User: The target is a phycobilisome protein from Cyanobacteriota. Where does this 63-residue minibinder sit on it?

Target: MSVTSYELDREVFTLLNAGANSLGDWQGAASGISDYVASWGMERFWAMSRSSVLLGGGVPNAAGGSDEQRRYFAWGVARVVLCKIVGSHLNIKAEMTTEQFQERFRNLNFNQQVLLTDLLIEISDTIQFWTMRIKDAKDSKLPV

Starting binder: SELVALFLEGFTAILKELVGPNPNEEEFEKIFNSVIEALKERGFELTDEDIEEARKILKKQYL

A model of the two together, with the target as the first chain:
């Protein structure tokens, strides 16, 4: 049986559907997280995922934003979900600056670093699954 | 049941995307079945009891 965490899927729904945006509007926005972390590491991912929108601003209009703005926001969502799931256990907060995260991450043991990386990849896959599934449902509703 | 809660959230997200708060019965069934398929694709095991609980709740709410 491949039962997965319901918490992860529900947190993705909550954060991406905030405001006027819908989950389908973010299709493709979380793509590349896995390759980026593999190439540049978690610390640089943290720098590229800082979204003032999630840390105190409003949610951007996904339909009106550039692909880079949508990616930046969606990567921020992945960071927030990561911290909601393991933040208290690992003492990591989504609002940490890159320098604060670097210090905390470097003091984690190897297994904790692997846990964070693997969970981030799973969060990315979850965002991609639901945004694509809902976008496909919207597209199939519109007859050609 | 947390799986039912996820079902309700998935249905609501697709409904919001496609139709709005007032589906007709044909639209309801299309979206309901789409959520079943998405959850199975995701790897969740839906029992008939889970499906019927979700159906009862969603019909009461939207139909």
């Amino acid at each position: 049986m491949s039962v997965t965490s319901y918490e992860l899927d529900r947190e993705v729904f909550t954060l991406l559907n905030a405001g006027a945006n819908s989950l389908g509007d973010w299709q493709g926005a979380a793509s590349g997280i896995s390759d980026y972390v593999a190439s540049w590491g978690m610390e640089r991912f943290w720098a590229m995922s800082r979204s003032s929108v999630l840390l105190g601003g409003g949610v951007p209009n996904a339909a009106g934003g550039s692909d880079e703005q949508r990616r930046y926001f969606a990567w921020g969502v992945a960071r927030v979900v990561l911290c909601k799931i393991v933040g208290s256990h690992l003492n990591i907060k989504a609002e940490m600056t890159t320098e604060q995260f670097q210090e905390r991450f470097r003091n984690l043991n190897f297994n904790q670093q692997v846990l964070l990386t693997d969970l981030l990849i799973e969060i990315s896959d979850t965002i991609q699954f639901w945004t694509m599934r809902i976008k496909d449902a919207k597209d199939s509703k519109l007859p050609v | 049941s947390e799986l039912v809660a996820l079902f309700l959230e998935g249905f609501t997200a697709i409904l919001k995307e496609l139709v709005g708060p007032n589906p007709n019965e044909e639209e309801f069934e299309k979206i309901f079945n789409s959520v079943i398929e998405a959850l199975k694709e995701r790897g969740f095991e839906l029992t008939d009891e889970d499906i019927e609980e979700a159906r009862k709740i969603l019909k009461k709410q939207y139909l």

Reply: It covers a mostly helical site, with target Y6, D9, R10 and F13 on one side and F129, W130, R133 and I134 on the other. The binder meets these with its first two helices and a loop. Every effect described here rests on how a model rates a predicted interface, so both structures and outcomes are computed, not measured.

User: What does A13->V do in the binder's first helix?

Reply: It gives a better predicted binder. Alanine touches target F13, while valine keeps that contact and also reaches target N17. Its extra methyl groups probably fill spare room at the interface. Although binder I14 loses touch with target I134, and binder L18 with target K141, this mutant becomes the working design.

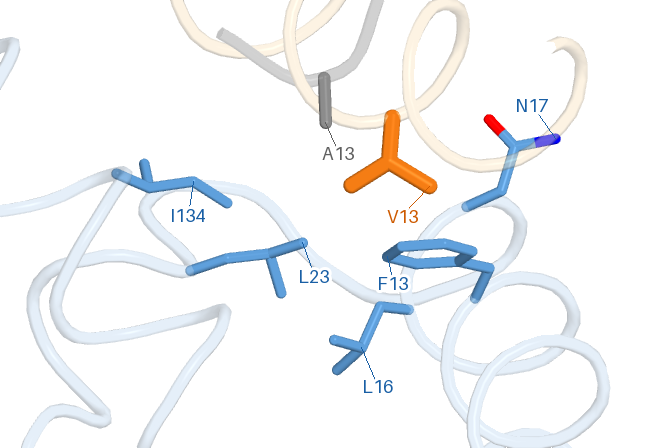
A13->V, with the old side chain in gray, the new one in orange, and target residues including F13 and N17 in blue. Only one of the repeated predictions is pictured each time, with dashes for its possible hydrogen bonds; a bond that most other predictions lack is treated as absent in the text.

User: And V13->S at the same position?

Reply: This mutant is a far poorer predicted binder. Valine rests against target F13 and N17, but with serine the binder cannot be placed reliably, so there are no new contacts to read. A small polar side chain plausibly makes a poor partner for the aromatic ring. Valine stays.

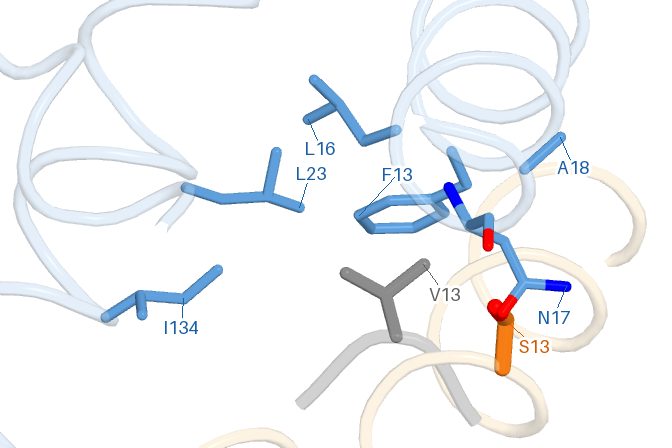
V13->S laid onto the earlier design's pose, near target F13, L16 and N17.

User: What about L39->F in the second helix?

Reply: Phenylalanine makes it a better predicted binder. Leucine contacts target W130, whereas the ring touches both W130 and F13, and so seems to join the two sides of the site in an aromatic cluster. Contacts of binder A38 with target F129 and binder F44 with target S5 disappear, but F39 joins V13 in the working design.

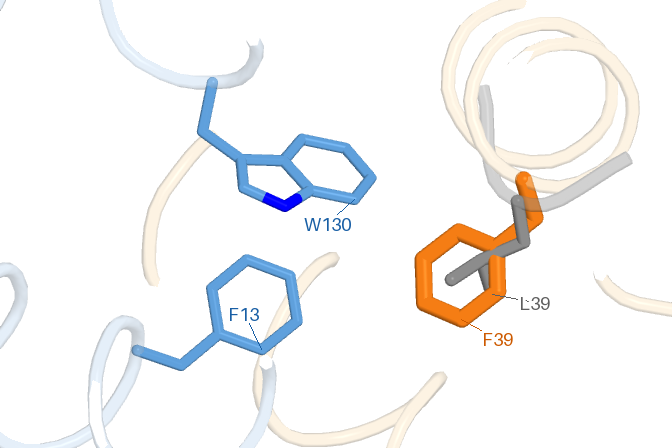
L39->F beside target F13 and W130.

User: How does E41->Y fare?

Reply: The result is a poorer predicted binder. Glutamate lies against target F129 and forms a salt bridge with target R133, and tyrosine keeps only the F129 contact. Losing the charge pair probably costs more than is recovered when binder A38 meets F129 again. E41 is retained.

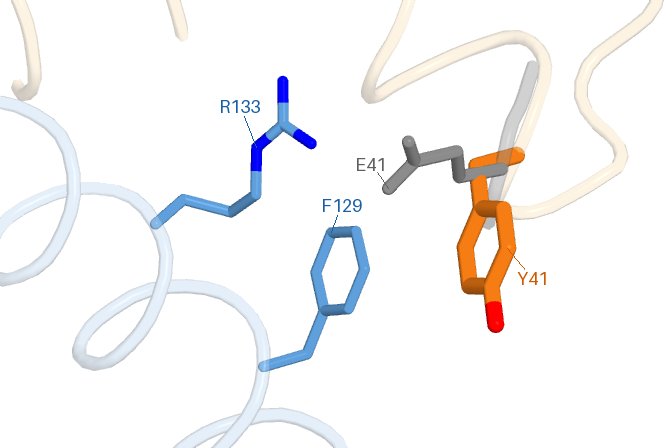
E41->Y with target F129 and R133.

User: What happens with K16->I?

Reply: It is about as good a predicted binder as the working design. Lysine only grazes target N17, and isoleucine has no consistent partner, so little appears to be at stake. A hydrogen bond forms between binder E9 and target T14 without evident benefit, and K16 stays.

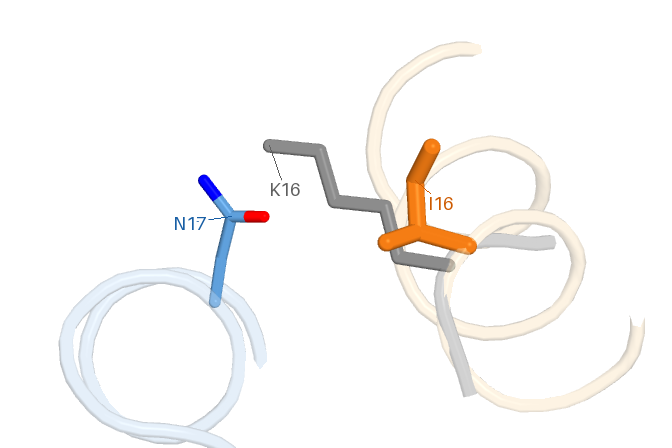
K16->I near target N17.

User: And L18->I?

Reply: Predicted binding is essentially unchanged. Leucine touches target A137, K138 and P143, and its isomer keeps A137 and K138. That suggests the P143 contact matters little. The working design keeps leucine.

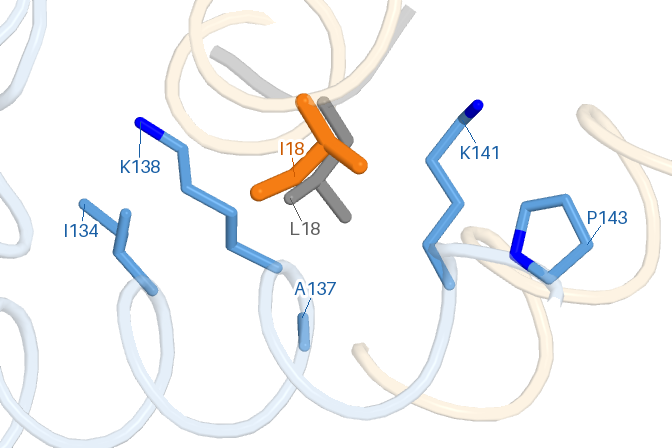
L18->I with target A137, K138 and P143.

User: What does R42->W do?

Reply: It produces a much poorer predicted binder. Arginine forms a salt bridge with target D9, hydrogen-bonds to target T126, and lies along T126, F129 and W130. The mutant has no trustworthy pose, so the reason is an inference: a rigid, uncharged indole cannot replace the charge pair and may not fit. The substitution is dropped.

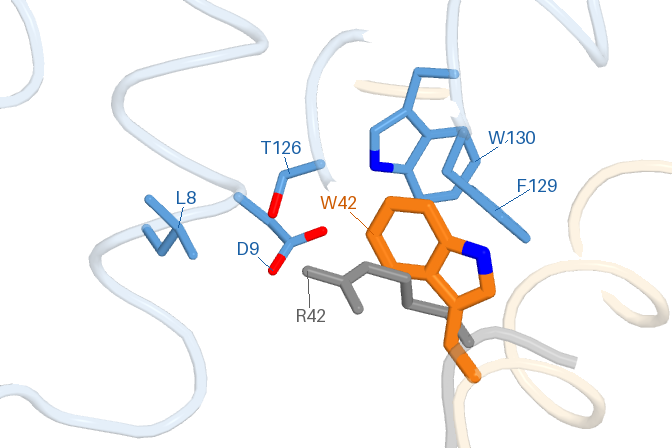
R42->W laid onto the earlier design's pose, among target D9, T126, F129 and W130.

User: Back in the first helix, what about L6->M?

Reply: Methionine gives a poorer predicted binder. Both side chains touch target Y6, D9, R10 and F13, so the contacts do not explain the difference. Branched leucine may fit more snugly than flexible methionine, and it remains in place.

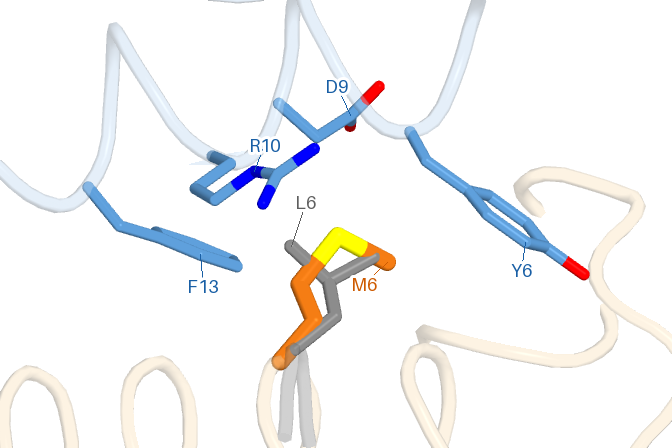
L6->M among target Y6, D9, R10 and F13.

User: How does R42->Q compare with the working design?

Reply: It is a poorer predicted binder. Glutamine still leans on target F129 and W130, but loses the salt bridge to D9 and all contact with T126. Binder A38 gains target F129, yet covering the aromatic rings apparently cannot make up for those polar links. Arginine is kept.

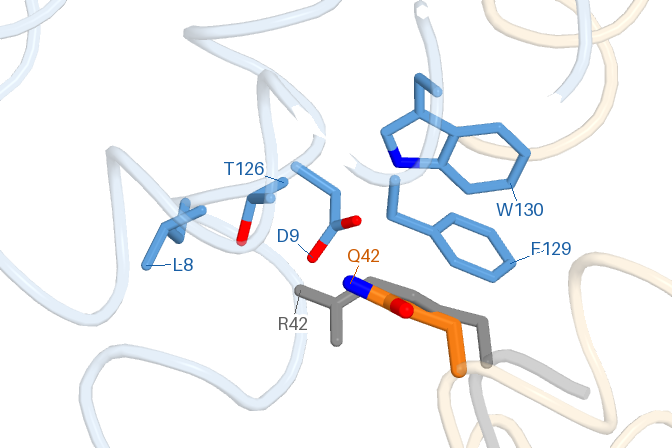
R42->Q with target D9, T126, F129 and W130.

User: What about reversing a charge with E9->R?

Reply: The mutant is a comparable predicted binder. In the working design, glutamate sits against target R10 and F13. Arginine does likewise and adds a hydrogen bond to target T14, while binder E17 picks up target N21. The sign of the charge seems unimportant here, and E9 stays.

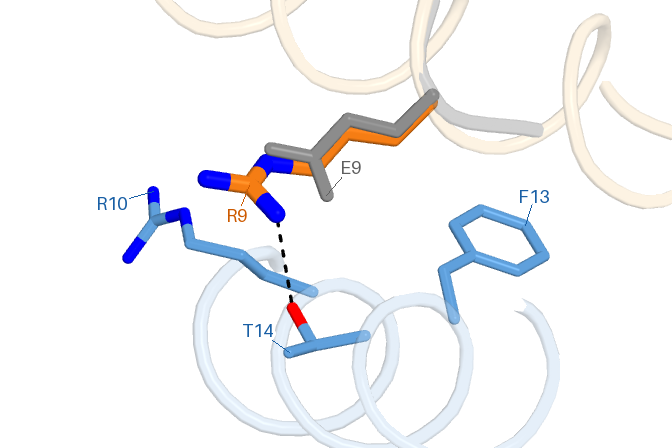
E9->R beside target R10, F13 and T14.

User: And I31->V in the second helix?

Reply: It is neither a better nor a poorer predicted binder. Isoleucine touches target P143, while valine just brushes target K141. Binder K30 also loses P143, and binder E17 gains target S22. This edge of the site probably contributes little, and the substitution is not carried forward.

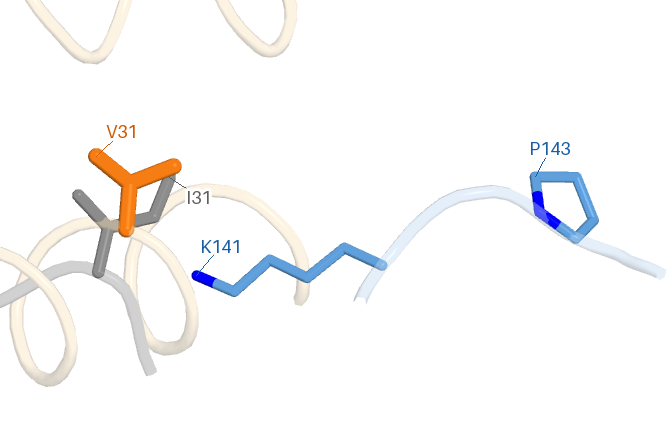
I31->V near target K141 and P143.

User: What does E9->G do?

Reply: Glycine leaves a poorer predicted binder. Where glutamate meets target R10 and F13, glycine hardly reaches F13. Since arginine is tolerated, the position seems to need a side chain long enough to cover that surface. Glycine may also destabilize the helix. The working design keeps E9.

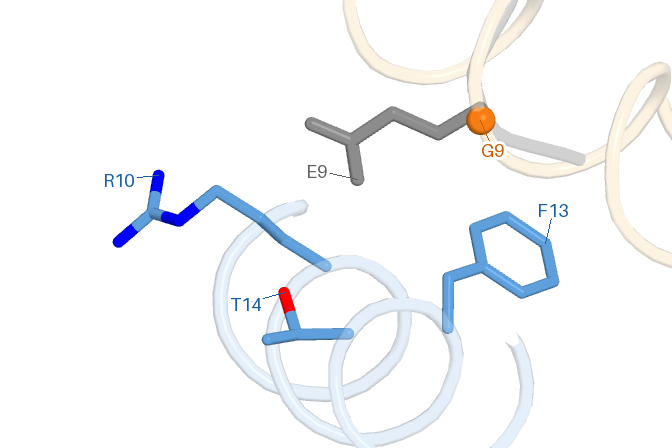
E9->G with target R10, F13 and T14.

User: How about I14->F?

Reply: This one is a better predicted binder. Isoleucine in the working design touches only target W130, while phenylalanine spans W130, R133, I134 and A137. Binder E17 gains contact with target N21 and S22 but loses its salt bridge to K138, and the backbone hydrogen bond between binder S34 and target R133 goes too. Broader packing along the target helix likely outweighs those losses. F14 enters the working design.

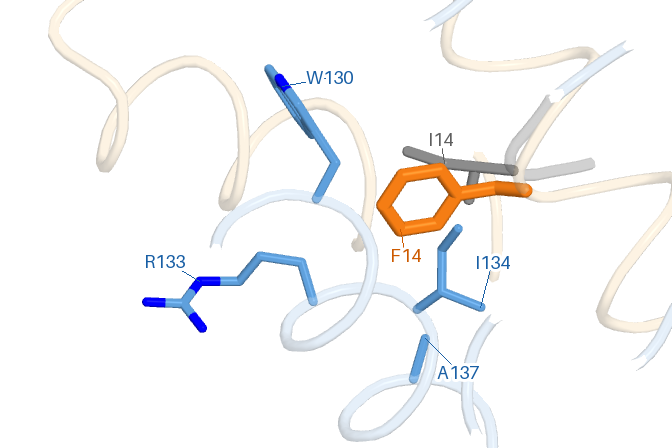
I14->F among target W130, R133, I134 and A137.

User: And F14->L from there?

Reply: Leucine makes a far poorer predicted binder. Of the ring's partners, only target I134 remains. Binder F39 also loses target F13, and binder R42 loses target W130. Salt bridges appear from binder E2 to target R10 and binder E17 to target K138, along with a backbone hydrogen bond between binder E9 and target N17, but they do not compensate. With isoleucine also behind phenylalanine, the position seems to need the ring's size and shape as well as hydrophobicity. F14 stays.

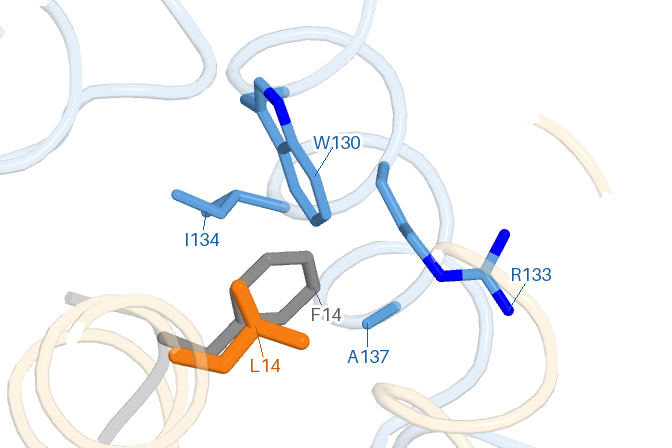
F14->L with target W130, R133, I134 and A137.

User: What happens with R42->S?

Reply: The mutant is a poorer predicted binder. Serine keeps contact with target F129 and W130 but lacks arginine's salt bridge to D9 and hydrogen bond to T126. Glutamine gives up the same links, which suggests they are what sets arginine apart. R42 is retained.

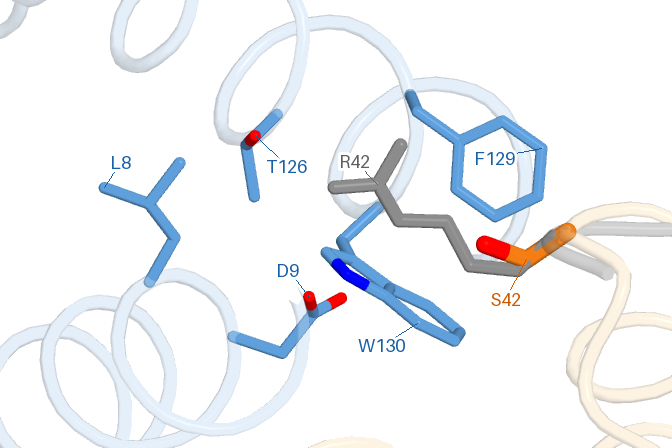
R42->S near target D9, T126, F129 and W130.

User: And L6->H?

Reply: With histidine, it is a much poorer predicted binder. Contacts with target D9, R10 and F13 persist, but leucine's contact with target Y6 is lost. Partly burying a polar ring may be costly, and since nonpolar methionine also falls short, shape probably matters too. Leucine stays.

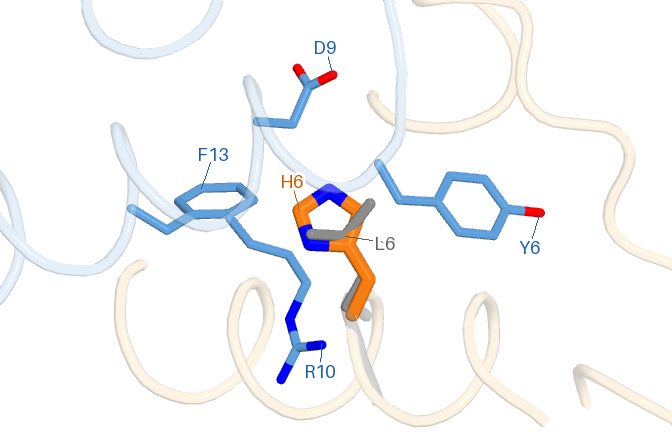
L6->H among target Y6, D9, R10 and F13.

User: Which design comes out best overall?

Reply: The one carrying A13->V, I14->F and L39->F. It is a far better predicted binder than the start, and its interface is modelled with confidence.

Its sequence: SELVALFLEGFTVFLKELVGPNPNEEEFEKIFNSVIEAFKERGFELTDEDIEEARKILKKQYL

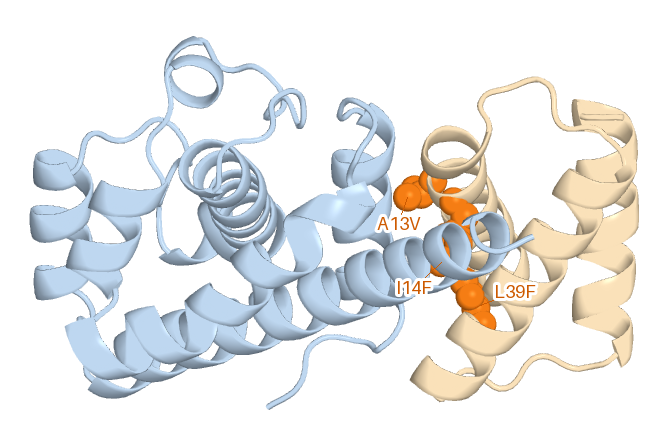
The whole final complex, with the target in pale blue, the binder in pale orange, and binder V13, F14 and F39 as orange spheres.

User: So what does this target want from a binder?

Reply: The predictions favor a closely fitted nonpolar core flanked by specific charge pairs. In the core, they favor binder leucine at 6 against target Y6 and F13, valine at 13 against target F13 and N17, phenylalanine at 14 across target W130, R133, I134 and A137, and phenylalanine at 39 between target F13 and W130. Beside it, they favor binder E41 paired with target R133, and binder R42 reaching target D9 and T126.

Binder position 9 accepts a long side chain of either charge, and positions 16, 18 and 31 tolerate the substitutions tried. The predictions argue against methionine or histidine at 6, glycine at 9, serine at 13, a smaller aliphatic side chain at 14, and giving up the salt bridges at 41 and 42, even for a large aromatic ring.